# Nanobody design against an Alicyclobacillus flagellar operon protein

The surface this nanobody covers combines a helical patch with neighbouring strands and loops, on a TIGR03826-family flagellar operon protein from Alicyclobacillus. Structures are computed, as is every verdict on whether a replacement strengthens, weakens or maintains binding; nothing is measured.

Target sequence, possibly a single domain: MPFANCRRCGRLFNRVGRDICPACVAEEERAFIKVRDHLRQHPNVTITELAEATGVDAGIILEMIRDGRLVVRGYPNMFYPCERCGQPVQQGRYCARCADELSQELRRASQTLSDRVRGTRGHGYFISGQGTGQGPNE

Starting nanobody: EVQLVESGGGLVQPGGSLRLSCAASDYTISLSTMGWYRQAPGKGREFVAAISRDGGTNYADSVKGRFTISRDNSKNTVYLQMNSLRAEDTAVYYCAALRVGPRFTEYWGQGTQVTVSS

In silico complex, binder last:
Amino acid sequence: MPFANCRRCGRLFNRVGRDICPACVAEEERAFIKVRDHLRQHPNVTITELAEATGVDAGIILEMIRDGRLVVRGYPNMFYPCERCGQPVQQGRYCARCADELSQELRRASQTLSDRVRGTRGHGYFISGQGTGQGPNE
Amino acid sequence: EVQLVESGGGLVQPGGSLRLSCAASDYTISLSTMGWYRQAPGKGREFVAAISRDGGTNYADSVKGRFTISRDNSKNTVYLQMNSLRAEDTAVYYCAALRVGPRFTEYWGQGTQVTVSS
């Protein structure tokens, strides 16, 4: 029996795919519609103003943007900081420059770790993505 | 209540310098990315400079080498040193505190006018 607790509300439900129950999925869909419709009517709002107007948490709105569900290109005040340098972005976690720099840094770190392993130090490995025990993320 | 208060704006001749300050109350600036943005009449808000939590800085291409962002956590204040000012730097300058974490938070100052004119 694939019963699980909903990650959002804690209620037991029959999990078929997602880790939130059908009622919470419906709430997410209603929240998205409110957010999208308000943004279309008020294109100059910030993320915080949109959250206040819709009653949807700003963190939830941010995840809609990062997931690509809410496309905010063309809305001048719908931005948030690059996680590395603080430059404003409207999608993802990093600006293009920081994404390129991180790719180069990860390649160099991978070579350094390989060199340490050949040196027989017996320490653990670091892998691109940086997570151990991290679940799949689509 | 969180407040960001900009100061240091004014009228200056081309080639001159100004130092903007942004004092925060009820908010600890070391918790977020601090930034400066500007808006000229009839234009959209433009990124100027940012300083991340770990001290990394980034600048718009139009101000690189002329502007310096810094912060003093003990005074809870962010600065923008503006040198070699040009007419195109004329704008209202806004301080912003933006935090990406368990909660997204976003605070803006009311702005300070910088006018570069001969």

Numbering is sequential along each chain, not by an antibody scheme. Each candidate is built from and compared with the incumbent, the best design so far.

## Candidate 1

Aspartate goes in place of the binder's Glu106, in CDR3. The starting design has no reliable pose, so the glutamate's partners are unknown. Predicted binding is weaker. The pose stays uncertain, leaving the loss unexplained.

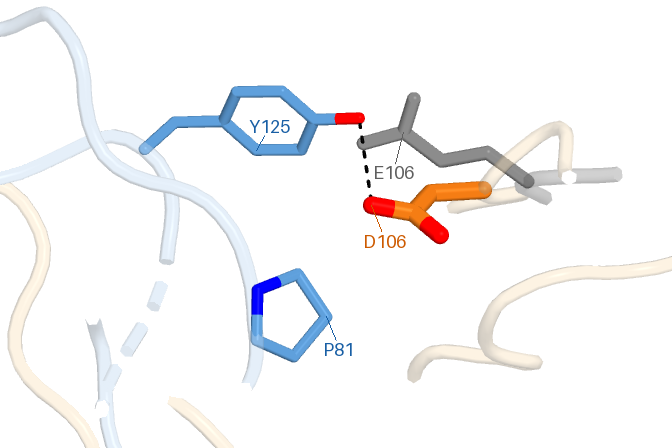
Aspartate (orange) in place of Glu106 (gray), with target Pro81 and Tyr125 (blue) and the old binder superimposed on the new pose. Dashes in these pictures mark polar contacts in a single prediction; only those that persist from model to model count as bonds in the text.

## Candidate 2

The same unplaced side chain changes again, with serine in place of Glu106. This candidate underperforms in silico and has no trustworthy pose. Both replacements are shorter than glutamate, so reach may matter.

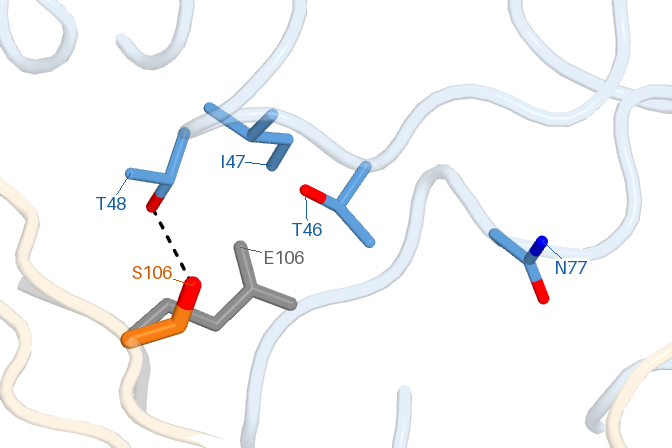
Serine in place of Glu106, with target Thr46, Ile47 and Thr48.

## Candidate 3

Tyrosine goes in place of CDR3's Leu98, whose partners are also unknown. The replacement is predicted to be advantageous and enters the incumbent. A credible pose emerges with Tyr98 against target Pro81. Aromatic faces stack well on proline rings, which may help anchor the loop.

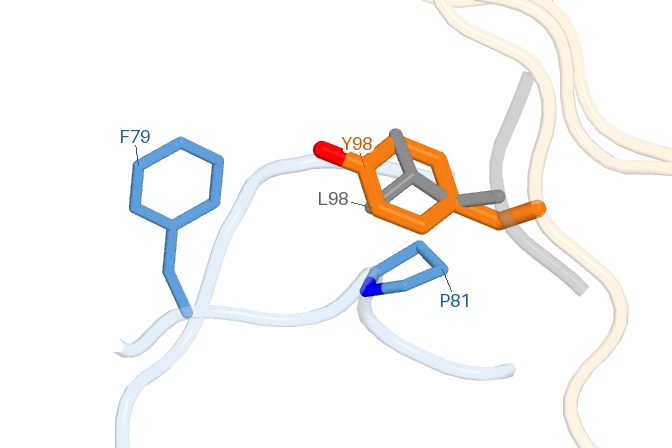
Tyrosine in place of Leu98, with target Phe79 and Pro81.

## Candidate 4

This candidate has tryptophan in place of Val100, a CDR3 residue also touching target Pro81. The change is expected to hurt. The pose becomes uncertain, perhaps because the indole is too bulky here.

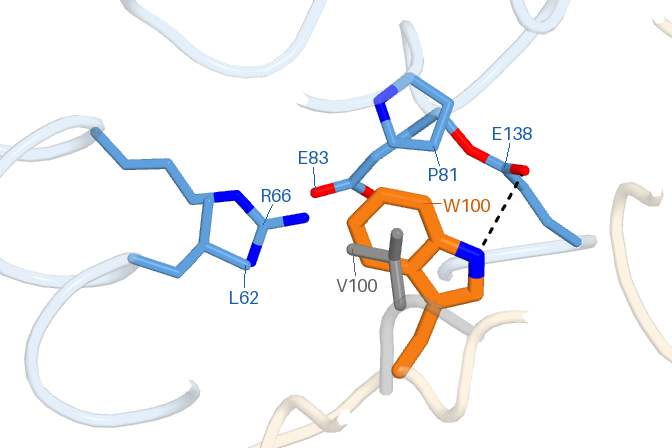
Tryptophan in place of Val100, with target Leu62, Arg66 and Pro81.

## Candidate 5

Valine goes in place of Tyr98, the ring lying against target Pro81. The result is a predicted loss. Valine still meets the proline, and binder Val100 gains contact with target Leu62, but these apparently cannot substitute for a broad aromatic face.

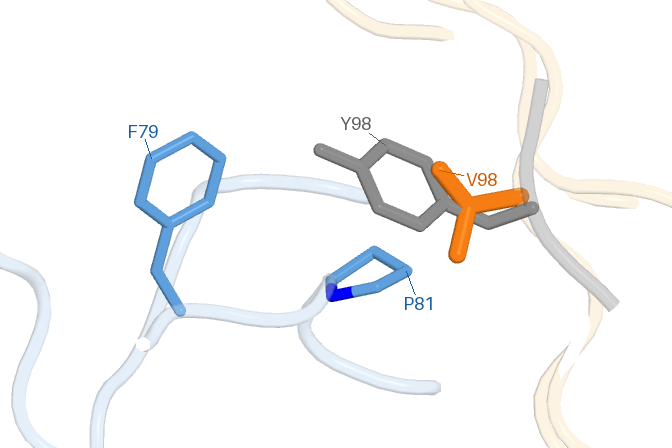
Valine in place of Tyr98, with target Phe79 and Pro81.

## Candidate 6

In CDR2, glycine goes in place of Ala50, which rests on target Gly86. Predicted binding weakens. No dependable pose remains; removing the methyl group may leave a gap or loosen the binder's backbone.

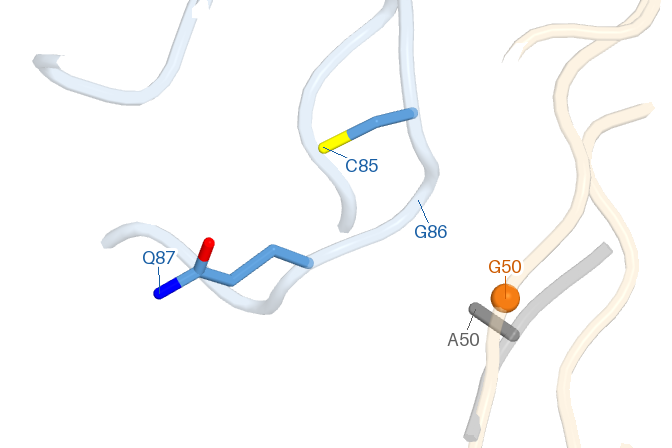
Glycine in place of Ala50, with target Cys85, Gly86 and Gln87.

## Candidate 7

Arginine goes in place of Phe104, the CDR3 residue nestled among target Ile47, Ala58, Leu62 and Tyr80. This is predicted to be damaging. The binder cannot be placed reliably, and a charged group probably suits this hydrophobic patch poorly.

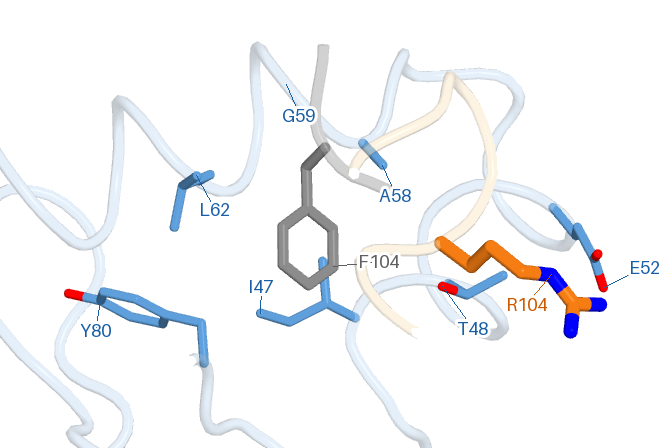
Arginine in place of Phe104, with target Ile47, Ala58, Leu62 and Tyr80, the variant superimposed on the earlier pose.

## Candidate 8

Methionine in place of Phe104 presents a flexible, nonpolar chain to the patch the ring occupies. The predicted loss is large, and the pose is again uncertain. Hydrophobicity alone seems insufficient, suggesting that the ring's shape matters. No contacts explain why methionine fares worse than arginine.

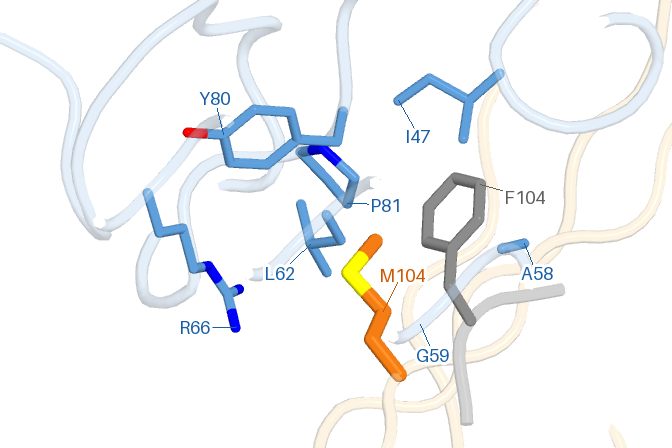
Methionine in place of Phe104, with target Ile47, Ala58, Leu62 and Tyr80.

## Candidate 9

Aspartate goes in place of Ala50, opposite target Gly86. Predicted binding is far weaker, with no credible pose. A carboxylate would likely be crowded and stripped of water where a methyl group fits.

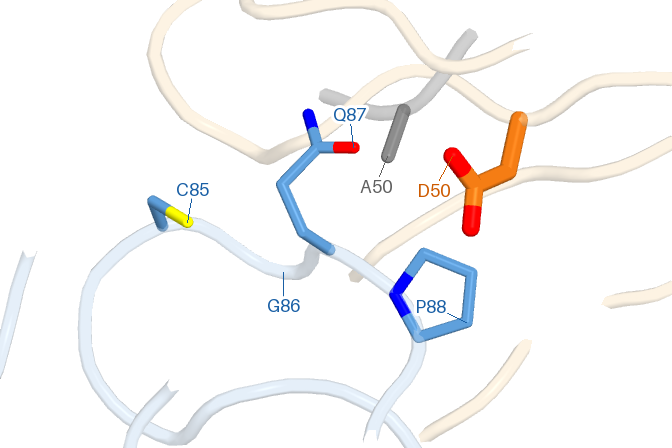
Aspartate in place of Ala50, with target Cys85, Gly86 and Gln87.

## Candidate 10

This candidate carries arginine in place of Gly56, a CDR2 residue that only grazes target Cys85. It outperforms the incumbent in silico and succeeds it. Arg56 lies along target Arg84 and Cys85, and the added packing apparently outweighs having two positive charges close together.

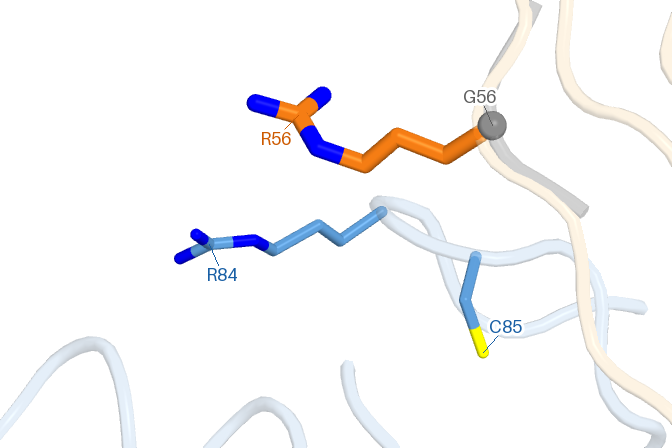
Arginine in place of Gly56, with target Arg84 and Cys85.

## Candidate 11

Threonine goes in place of CDR2's Ser52, which contacts target Cys85. The replacement is expected to help and is carried forward. Thr52 keeps that contact, while binder Arg56 and Glu106 gain hydrogen bonds to the backbones of target Arg84 and Thr48, respectively. Binder Asn58 loses its packing against target Gln87. The extra methyl may subtly reseat the nanobody.

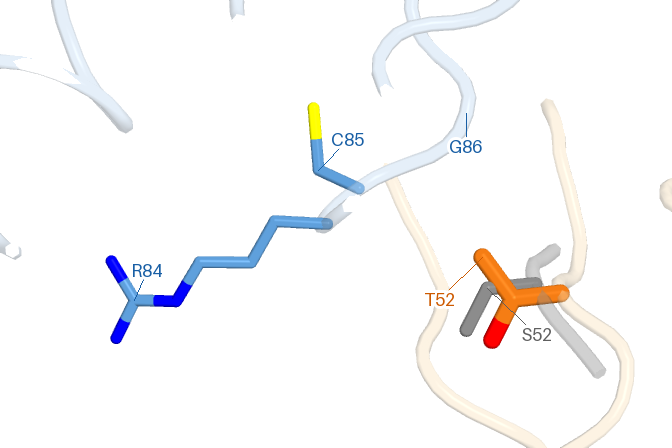
Threonine in place of Ser52, with target Arg84, Cys85 and Gly86.

## Candidate 12

Threonine in place of Val100 adds polarity to a side chain touching target Pro81. It is predicted to be tolerated, without a gain, so valine stays. Threonine preserves the contact, suggesting that compact shape matters more here than strict hydrophobicity.

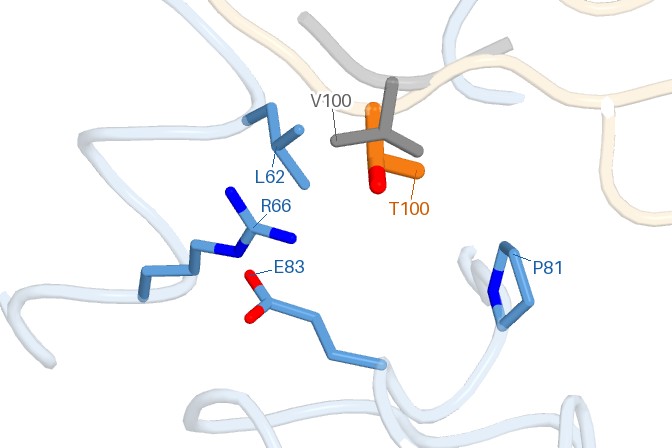
Threonine in place of Val100, with target Leu62, Arg66 and Pro81.

## Candidate 13

Tyrosine goes in place of Arg56, which lies against target Arg84 and Cys85 and hydrogen-bonds to the Arg84 backbone. Predicted binding is essentially unchanged, and arginine stays. Tyrosine touches only Cys85. Giving up the Arg84 contacts may be balanced by relief from charge repulsion.

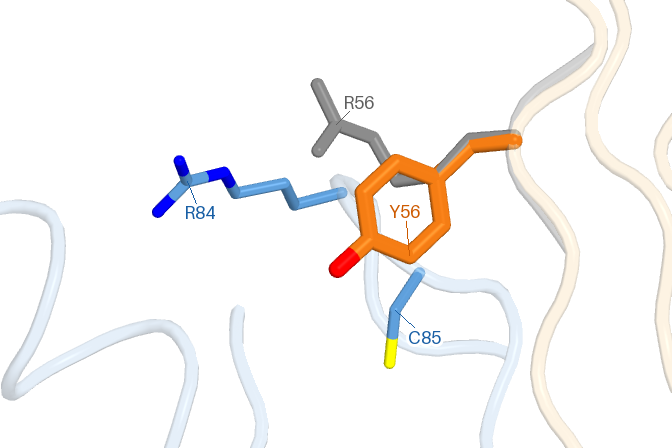
Tyrosine in place of Arg56, with target Arg84 and Cys85.

## Candidate 14

Tyrosine in place of Phe104 adds a hydroxyl to the ring among target Ile47, Ala58, Leu62 and Tyr80. The candidate underperforms in silico. Those contacts persist, but binder Asn58 leaves target Cys85 and binder Glu106 loses its hydrogen bond to the target Thr48 backbone. Binder Lys64 also moves away from the like-charged target Arg97. Accommodating the hydroxyl may shift the whole binder.

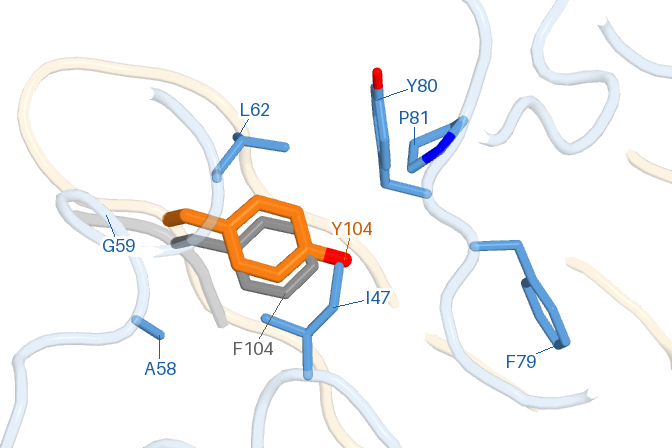
Tyrosine in place of Phe104, with target Ile47, Ala58, Leu62 and Tyr80.

## Candidate 15

Phenylalanine goes in place of Tyr98, which rests against target Pro81. This brings a predicted gain, and the candidate becomes the incumbent. Phe98 reaches target Phe79 as well as Pro81, and binder Glu106 gains contact with target Thr46. Without the hydroxyl, the ring probably settles more closely into these nonpolar surroundings.

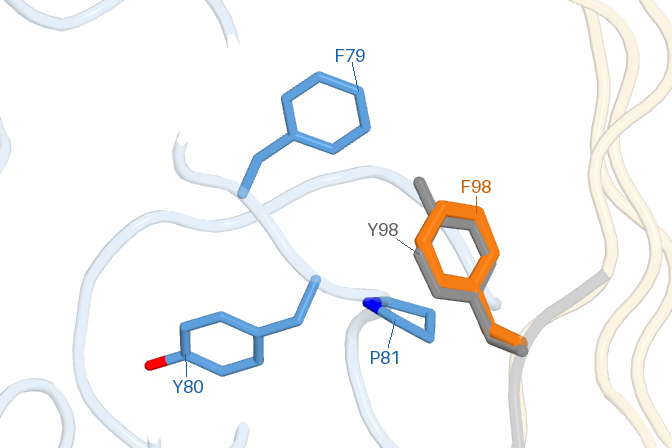
Phenylalanine in place of Tyr98, with target Phe79, Tyr80 and Pro81.

## What this target wants from a binder

Candidate 15 is the best overall, carrying threonine in place of Ser52, arginine in place of Gly56 and phenylalanine in place of Leu98. Its predicted binding is far stronger than the starting design's, and its interface is modelled with confidence.

Final nanobody: EVQLVESGGGLVQPGGSLRLSCAASDYTISLSTMGWYRQAPGKGREFVAAITRDGRTNYADSVKGRFTISRDNSKNTVYLQMNSLRAEDTAVYYCAAFRVGPRFTEYWGQGTQVTVSS

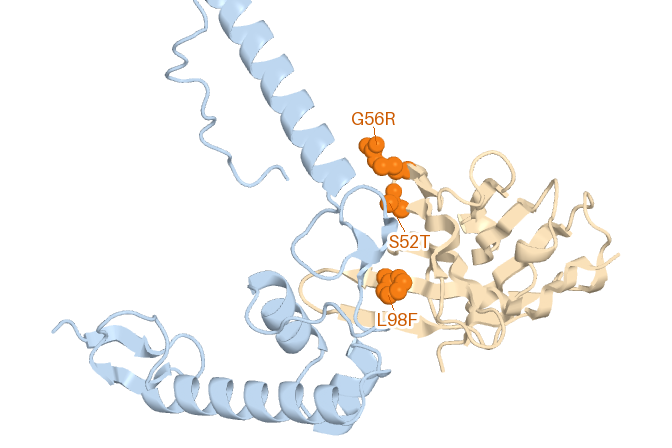
The final complex, with the target pale blue, the binder pale orange and side chains differing from the start as orange spheres.

In CDR3, the predictions favor two phenylalanines: Phe98 against target Phe79 and Pro81, and Phe104 among target Ile47, Ala58, Leu62 and Tyr80. They prefer compact valine or threonine at binder position 100. Glutamate at 106 hydrogen-bonds to target Thr48, although its alternatives were tried only before a reliable pose existed.

In CDR2, they favor alanine at 50 against target Gly86, with threonine at 52 and a large side chain, arginine or tyrosine, at 56 against target Cys85. Untested binder residues add support: Thr33 meets target Pro81, Tyr37 and Trp108 meet Phe79, Phe47 meets Gln87 and Pro88, and Asn58 hydrogen-bonds to Gln87.

The predictions argue against glycine or especially aspartate at binder position 50, aliphatic residues at 98, tryptophan at 100 and shorter side chains at 106. At 104, they disfavor losing the ring or even adding a hydroxyl to it.